# Substitutions in a minibinder against archaeal EF1B

The target is an archaeal protein containing the guanine nucleotide exchange domain of the translation elongation factor EF1B beta/delta subunit.

Target sequence: MGKAALIYAVRPDGPDVDMDKLEECIRGVPYFETLEKKPFIYGMEQIIATFILDDKDPKSDPDSVEKQLSETEGVSSIEQLALTLI

Starting binder sequence: SALPELMQRNLDHEVPVFERYAAKHGIEATPRLFMRFFTRAQQRFKVYVAENGTDLSDDDVRAFLEANAEEFMAAQ

Computed backbone of the complex, before any changes:
């Protein structure tokens, strides 16, 4: 049973990005588990998003999640904080 | 792993380096411009760590940012 927690920091491209709308978009990404908004820099917020992947599912890979996050409107930066077996 | 801690230390130095460069060159330090600098700096720093290892001082990180600040600030 190979499950992994994949955690990303998702950062807006400016202070005018609608963070509630960004939150909604992230919740729609496959394998989504939970998220938390946290302070970032210059008065902006970042979203710490957790995804649960299954290593027995070839479609459940970090690259596909990263691609969808990076393609989300208003996102300038994503950073993988962790990929931890659970 | 040491990489996430190094990425955070790089981030801690990015604001002062960014603001100093902007002030020196008469550039308005906006949040959007900072995000451009930040994104490029983070991407380049990952390569730098891969090439130089994780045993980096705060002075090493600051010097890295200062040496490449023009590139991170470039309009293109």

All structures here are modeled, so every effect on binding is a prediction, not a measurement.

## Met7 to His

Histidine in place of binder Met7 is computed to be flat for binding against the starting design, our first reference. On helix 1, methionine only grazes target Glu79, whereas histidine packs against it. Binder Thr39 and Gln42 also gain hydrogen bonds to target Ser76 and Ser77, respectively. The added contacts bring no clear advantage, so Met7 stays.

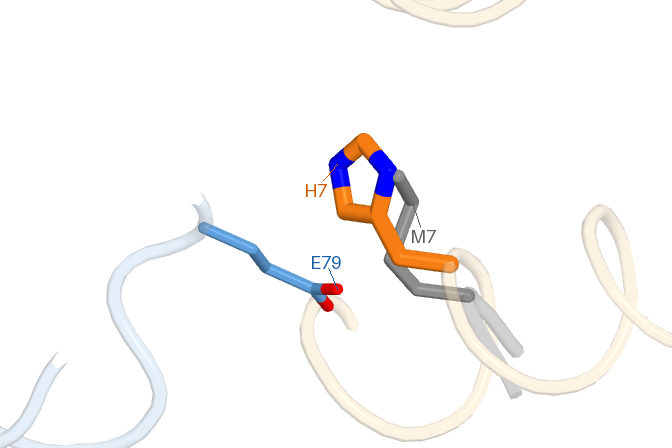
Histidine in place of Met7 near target Glu79, with the old side chain gray, the new one orange and the target blue. Dashes in these pictures mark polar contacts in a single prediction; a bond that most other predictions lack is treated as absent in the text.

## Glu19 to Arg, Phe34 to His

In the mutant with arginine in place of Glu19 and histidine in place of Phe34, the predicted interaction is greatly weakened. In the reference binder, Glu19 hydrogen-bonds to target Tyr42, while Phe34, on helix 2, packs against target Ile41 and Tyr42. The mutant cannot be placed reliably, but either substitution could disturb this patch.

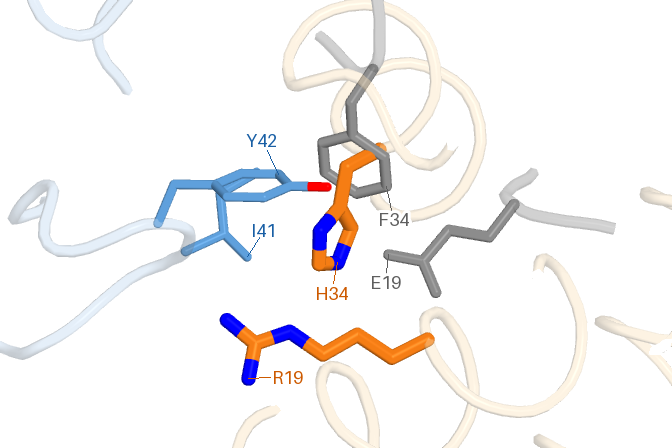
Histidine in place of Phe34 and arginine in place of Glu19, with target Ile41 and Tyr42.

## Phe34 to Glu

With glutamate in place of Phe34, modeled binding comes out far weaker than for the reference. No dependable pose emerges, but burying a carboxylate against target Ile41 and Tyr42 probably costs both hydration and the ring's nonpolar packing.

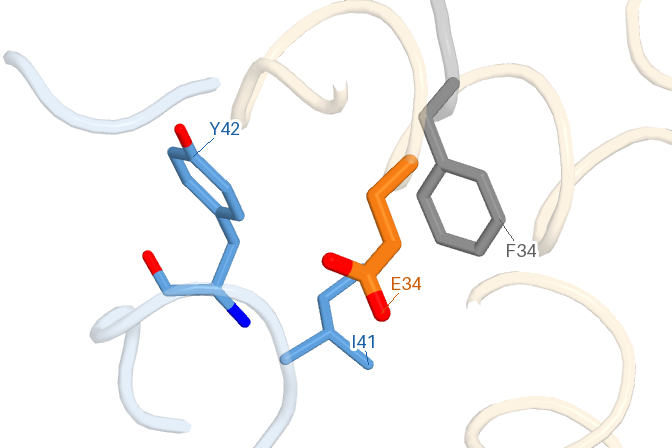
Glutamate in place of Phe34, with target Ile41 and Tyr42.

## Leu11 to Val, Pro31 to Trp, Phe34 to Tyr, Met35 to Thr

With valine in place of Leu11, tryptophan in place of Pro31, tyrosine in place of Phe34 and threonine in place of Met35, the binder is predicted to fall far below the reference. The original residues cover a largely nonpolar surface that includes target Pro15, Phe40, Ile41, Tyr42 and Met44. Reshaping all four probably spoils that fit, though the new pose is uncertain and no single culprit can be named.

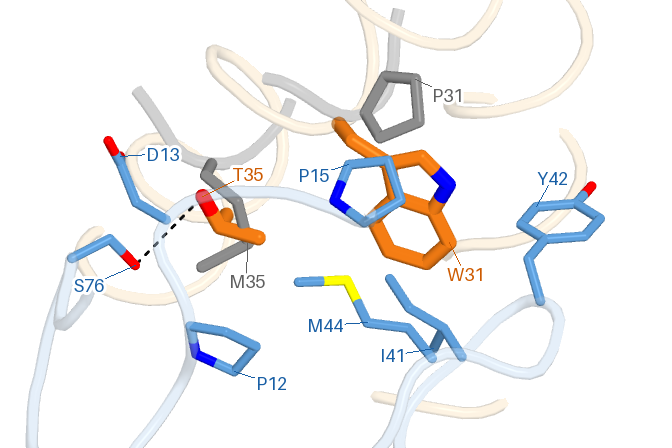
Tryptophan in place of Pro31 and threonine in place of Met35, with target residues including Pro15, Tyr42 and Met44.

## Val15 to Met, Arg32 to Ala

Methionine in place of Val15, together with alanine in place of Arg32, is expected to weaken binding. Binder Val15 rests against target Ile41, and binder Arg32 forms salt bridges with target Asp13 and Asp16. Methionine may crowd its site and alanine cannot pair with an acid, but without a trustworthy pose the cause remains open.

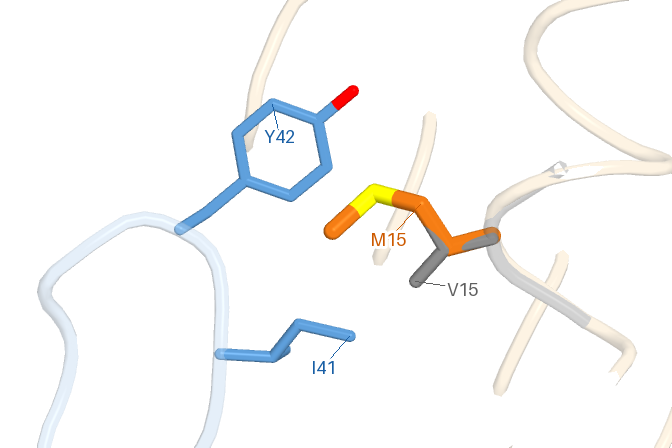
Methionine in place of Val15, with target Ile41 and Tyr42.

## Phe18 to Tyr, Arg32 to Leu, Phe34 to Glu, Thr39 to Val

Once the binder carries tyrosine in place of Phe18, leucine in place of Arg32, glutamate in place of Phe34 and valine in place of Thr39, the predicted interaction weakens sharply. These substitutions alter residues facing target Tyr42 and remove the charge that pairs with target Asp13 and Asp16. The new contacts are unresolved, but binder Glu34, already damaging alone, could suffice as an explanation.

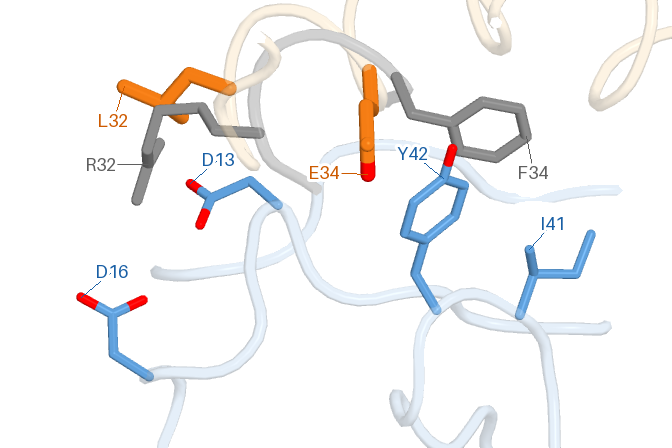
Leucine in place of Arg32 and glutamate in place of Phe34, laid onto the reference pose beside target Asp13, Asp16, Ile41 and Tyr42.

## Pro4 to Thr, Ala29 to Lys, Phe38 to Met, Gln42 to Glu

Threonine in place of Pro4, lysine in place of Ala29, methionine in place of Phe38 and glutamate in place of Gln42 are together computed to be neutral for binding. Binder Met38 keeps the contact with target Phe40 but loses target Arg11 and Ser77. Binder Glu42 hydrogen-bonds to that serine, perhaps offset by repulsion from target Glu79. The other two new residues merely brush the target, and the reference stands.

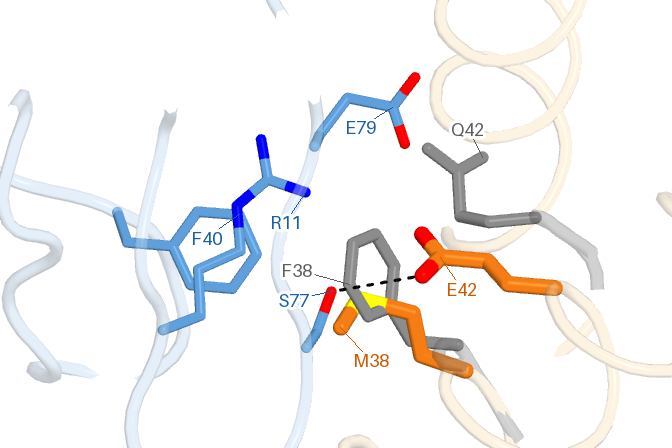
Methionine in place of Phe38 and glutamate in place of Gln42, with target Arg11, Phe40, Ser77 and Glu79.

## Glu19 to Trp, Ala29 to Trp, Pro31 to Tyr, Thr39 to Gln

In the mutant with tryptophan in place of both Glu19 and Ala29, tyrosine in place of Pro31 and glutamine in place of Thr39, the modeled interaction is much weaker. Binder Glu19, Ala29 and Pro31 all border target Tyr42, where three added aromatic side chains may not fit. There is no reliable pose to confirm this.

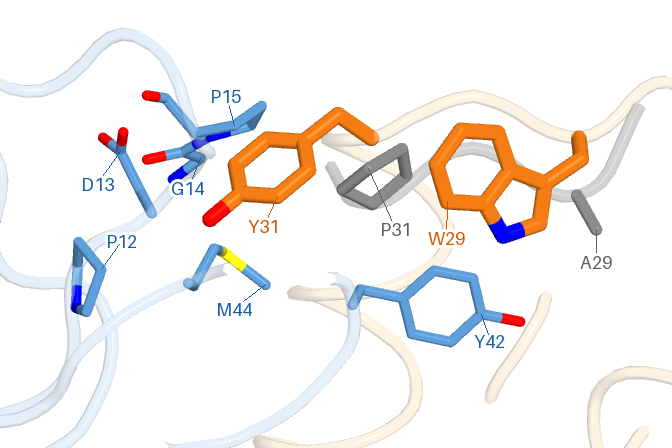
Tyrosine in place of Pro31 and tryptophan in place of Ala29, laid onto the reference pose near target Pro15, Tyr42 and Met44.

## Leu11 to Phe, Glu19 to Lys

With phenylalanine in place of Leu11 and lysine in place of Glu19, predicted binding comes out weaker than for the reference. The ring may be too bulky where leucine meets target Phe40 and Ile41, and lysine cannot accept a hydrogen bond from target Tyr42. Both explanations are tentative, since the mutant's placement is uncertain.

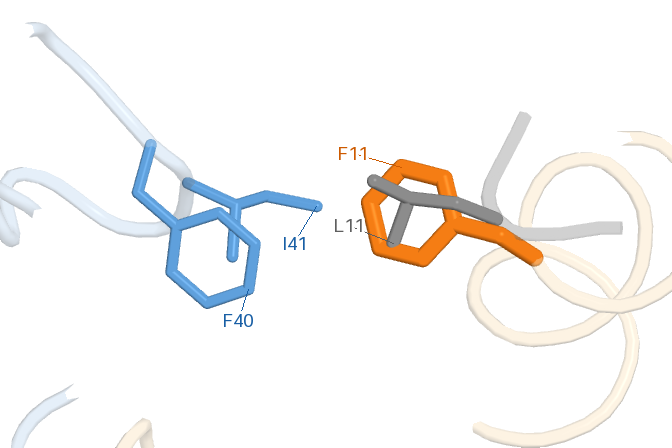
Phenylalanine in place of Leu11, with target Phe40 and Ile41.

## Phe18 to Trp

With tryptophan in place of Phe18, the binder is predicted to underperform the reference. The original ring reaches from helix 1 to target Tyr42. Although the mutant yields no convincing pose, the result suggests limited room for a larger ring.

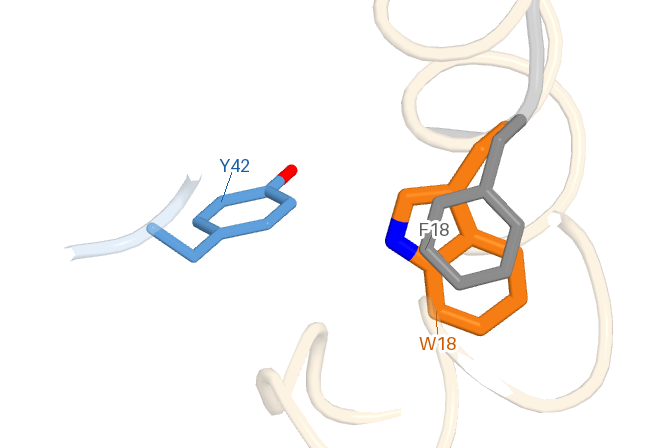
Tryptophan in place of Phe18, with target Tyr42.

## Met7 to Phe, Arg32 to Asn

Phenylalanine in place of Met7, with asparagine in place of Arg32, is expected to leave binding about as is. Like methionine, phenylalanine scarcely reaches target Glu79. Asparagine gives up both salt bridges and only skims target Gly14 and Pro15, hinting that the bridges are dispensable. Neither substitution is kept.

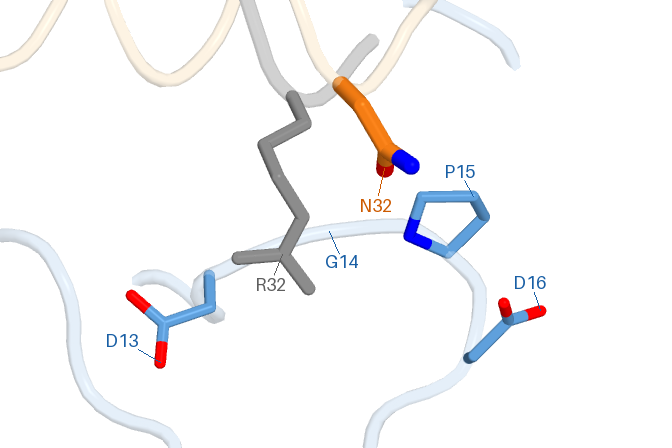
Asparagine in place of Arg32, with target Asp13, Gly14, Pro15 and Asp16.

## Arg32 to Asn

Once asparagine alone is introduced in place of Arg32, the modeled interaction persists essentially unaltered. The salt bridges disappear again, and binder Phe38 no longer packs against target Ser77. Ion pairs at the target's acidic loop may barely repay the cost of shedding water. The reference keeps Arg32.

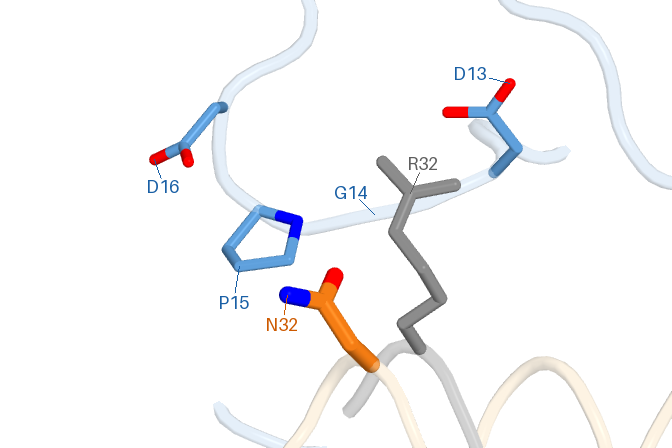
Asparagine in place of Arg32, beside the target loop from Asp13 to Asp16.

## Gln8 to Arg, Phe38 to Leu, Ala63 to Asp, Ala75 to Gln

Arginine in place of Gln8, leucine in place of Phe38, aspartate in place of Ala63 and glutamine in place of Ala75 are together computed to be flat for binding. Leucine keeps target Phe40 but loses target Arg11 and Ser77. New contacts may compensate: binder Arg8 lies against target Glu79, and binder Met35 and Thr39 engage target Ser76. Binder positions 63 and 75, on helix 3, make no lasting target contact. The reference is unchanged.

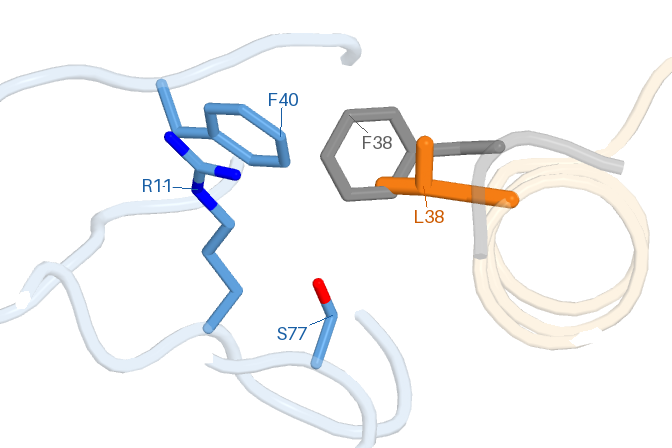
Leucine in place of Phe38, with target Arg11, Phe40 and Ser77.

## Asn10 to Leu, Arg32 to Lys

In the mutant with leucine in place of Asn10 and lysine in place of Arg32, the predicted interaction is greatly strengthened. Lysine retains only the bridge to target Asp13, binder Thr39 gains a hydrogen bond to target Ser76, and binder position 10 stays outside the interface. These contacts hardly explain so large a gain. Leucine favors helices more than asparagine does and may stabilize helix 1, but neither substitution is tested alone. This mutant becomes the reference.

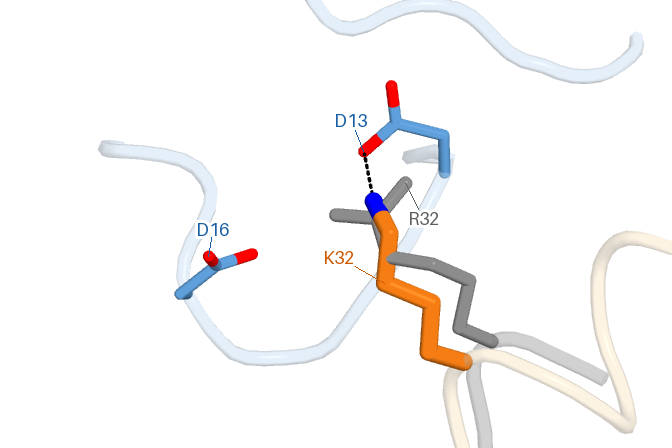
Lysine in place of Arg32, with target Asp13 and Asp16.

## Ala29 to Met, Lys46 to Tyr, Val47 to Ala, Ala75 to Gln

With methionine in place of Ala29, tyrosine in place of Lys46, alanine in place of Val47 and glutamine in place of Ala75, modeled binding comes out stronger than for the reference. From a binder loop, the longer methionine packs against target Tyr42, which alanine only grazes. Binder Tyr46 brushes target Ile78 and Glu79, while the other two new residues have no consistent target partner. Elsewhere, binder Met7 and Leu11 gain packing against target Glu79 and Phe40, respectively, and binder Gln42 hydrogen-bonds to target Ser77. No single substitution can take the credit, and all four enter the reference.

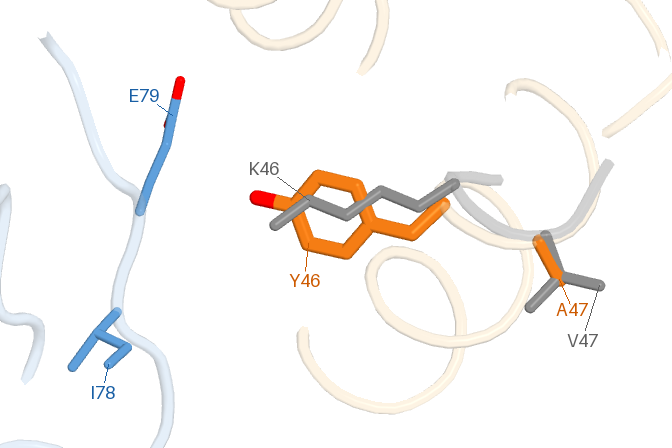
Tyrosine in place of Lys46 and alanine in place of Val47, with target Ile78 and Glu79.

## Glu14 to Ser

With serine in place of Glu14, the binder is predicted to outperform the reference. Neither side chain steadily touches the target from this helix 1 position, and binder Phe38 even loses its packing against target Phe40 and Ser77. The contacts do not explain the gain, though removing a negative charge may help against an acidic target. Ser14 is carried forward.

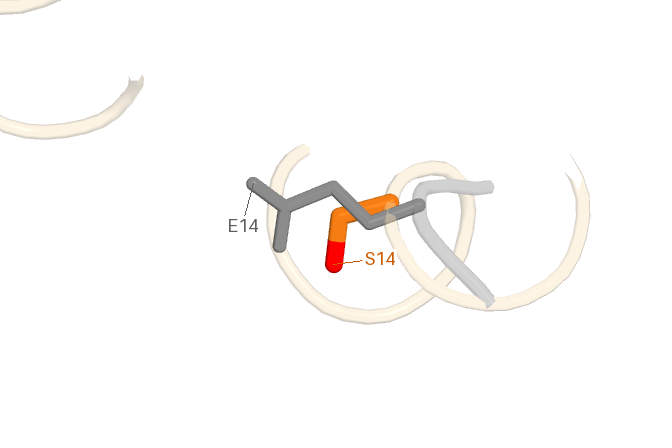
Serine in place of Glu14, with no target residue near enough to be drawn.

## Phe34 to Tyr, Met35 to Ile

Tyrosine in place of Phe34, with isoleucine in place of Met35, is expected to weaken binding severely. Tyrosine still meets target Ile41 and Tyr42, while isoleucine keeps target Asp13 and Phe40 but loses target Met44. Binder Thr39 and Gln42 also lose their hydrogen bonds to the target serines. The added hydroxyl or the shorter, branched isoleucine may shift helix 2, and neither is kept.

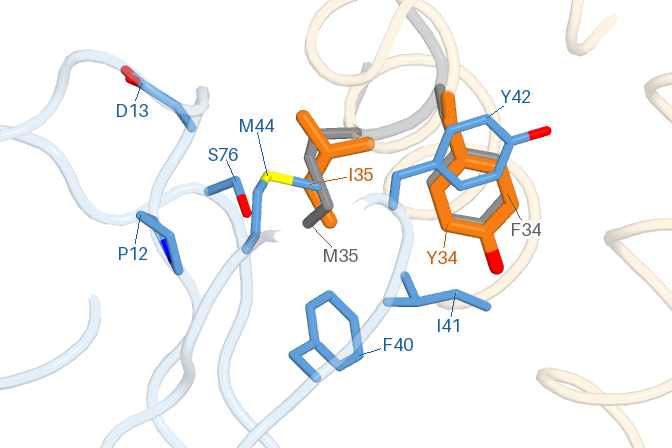
Isoleucine in place of Met35 and tyrosine in place of Phe34, with target residues including Phe40, Ile41, Tyr42 and Met44.

## The final design and what the target favors

The best design is the Ser14 mutant, which also carries Leu10, Met29, Lys32, Tyr46, Ala47 and Gln75. It is predicted to bind far better than the starting design, with a confidently modeled interface.

Final binder sequence: SALPELMQRLLDHSVPVFERYAAKHGIEMTPKLFMRFFTRAQQRFYAYVAENGTDLSDDDVRAFLEANAEEFMAQQ

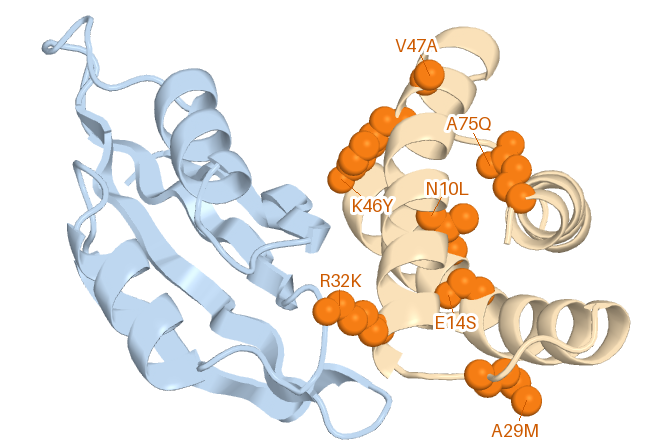
The final complex, with the target pale blue, the binder pale orange and the side chains that differ from the start as orange spheres.

The predictions favor a closely fitted nonpolar face against target Phe40, Ile41, Tyr42 and Met44. The binder supplies it with aliphatic Leu11 and Val15, compact Pro31, aromatic Phe34 and flexible Met35. Around it, they favor hydrogen-bonding side chains: binder Glu19 for target Tyr42, binder Thr39 for target Ser76, and binder Gln42 for target Ser77 and the backbone of target Ile78.

Binder positions 7 and 38 appear tolerant, and position 32 can do without its salt bridges. Positions outside the interface also deserve attention, since serine at 14 improves predicted binding on its own. The predictions argue against glutamate at 34 and tryptophan at 18. Less certainly, because the evidence comes from combined substitutions, they also disfavor polar rings at 34, positive charge at 19, large aromatics at 31 and beta-branched side chains at 35.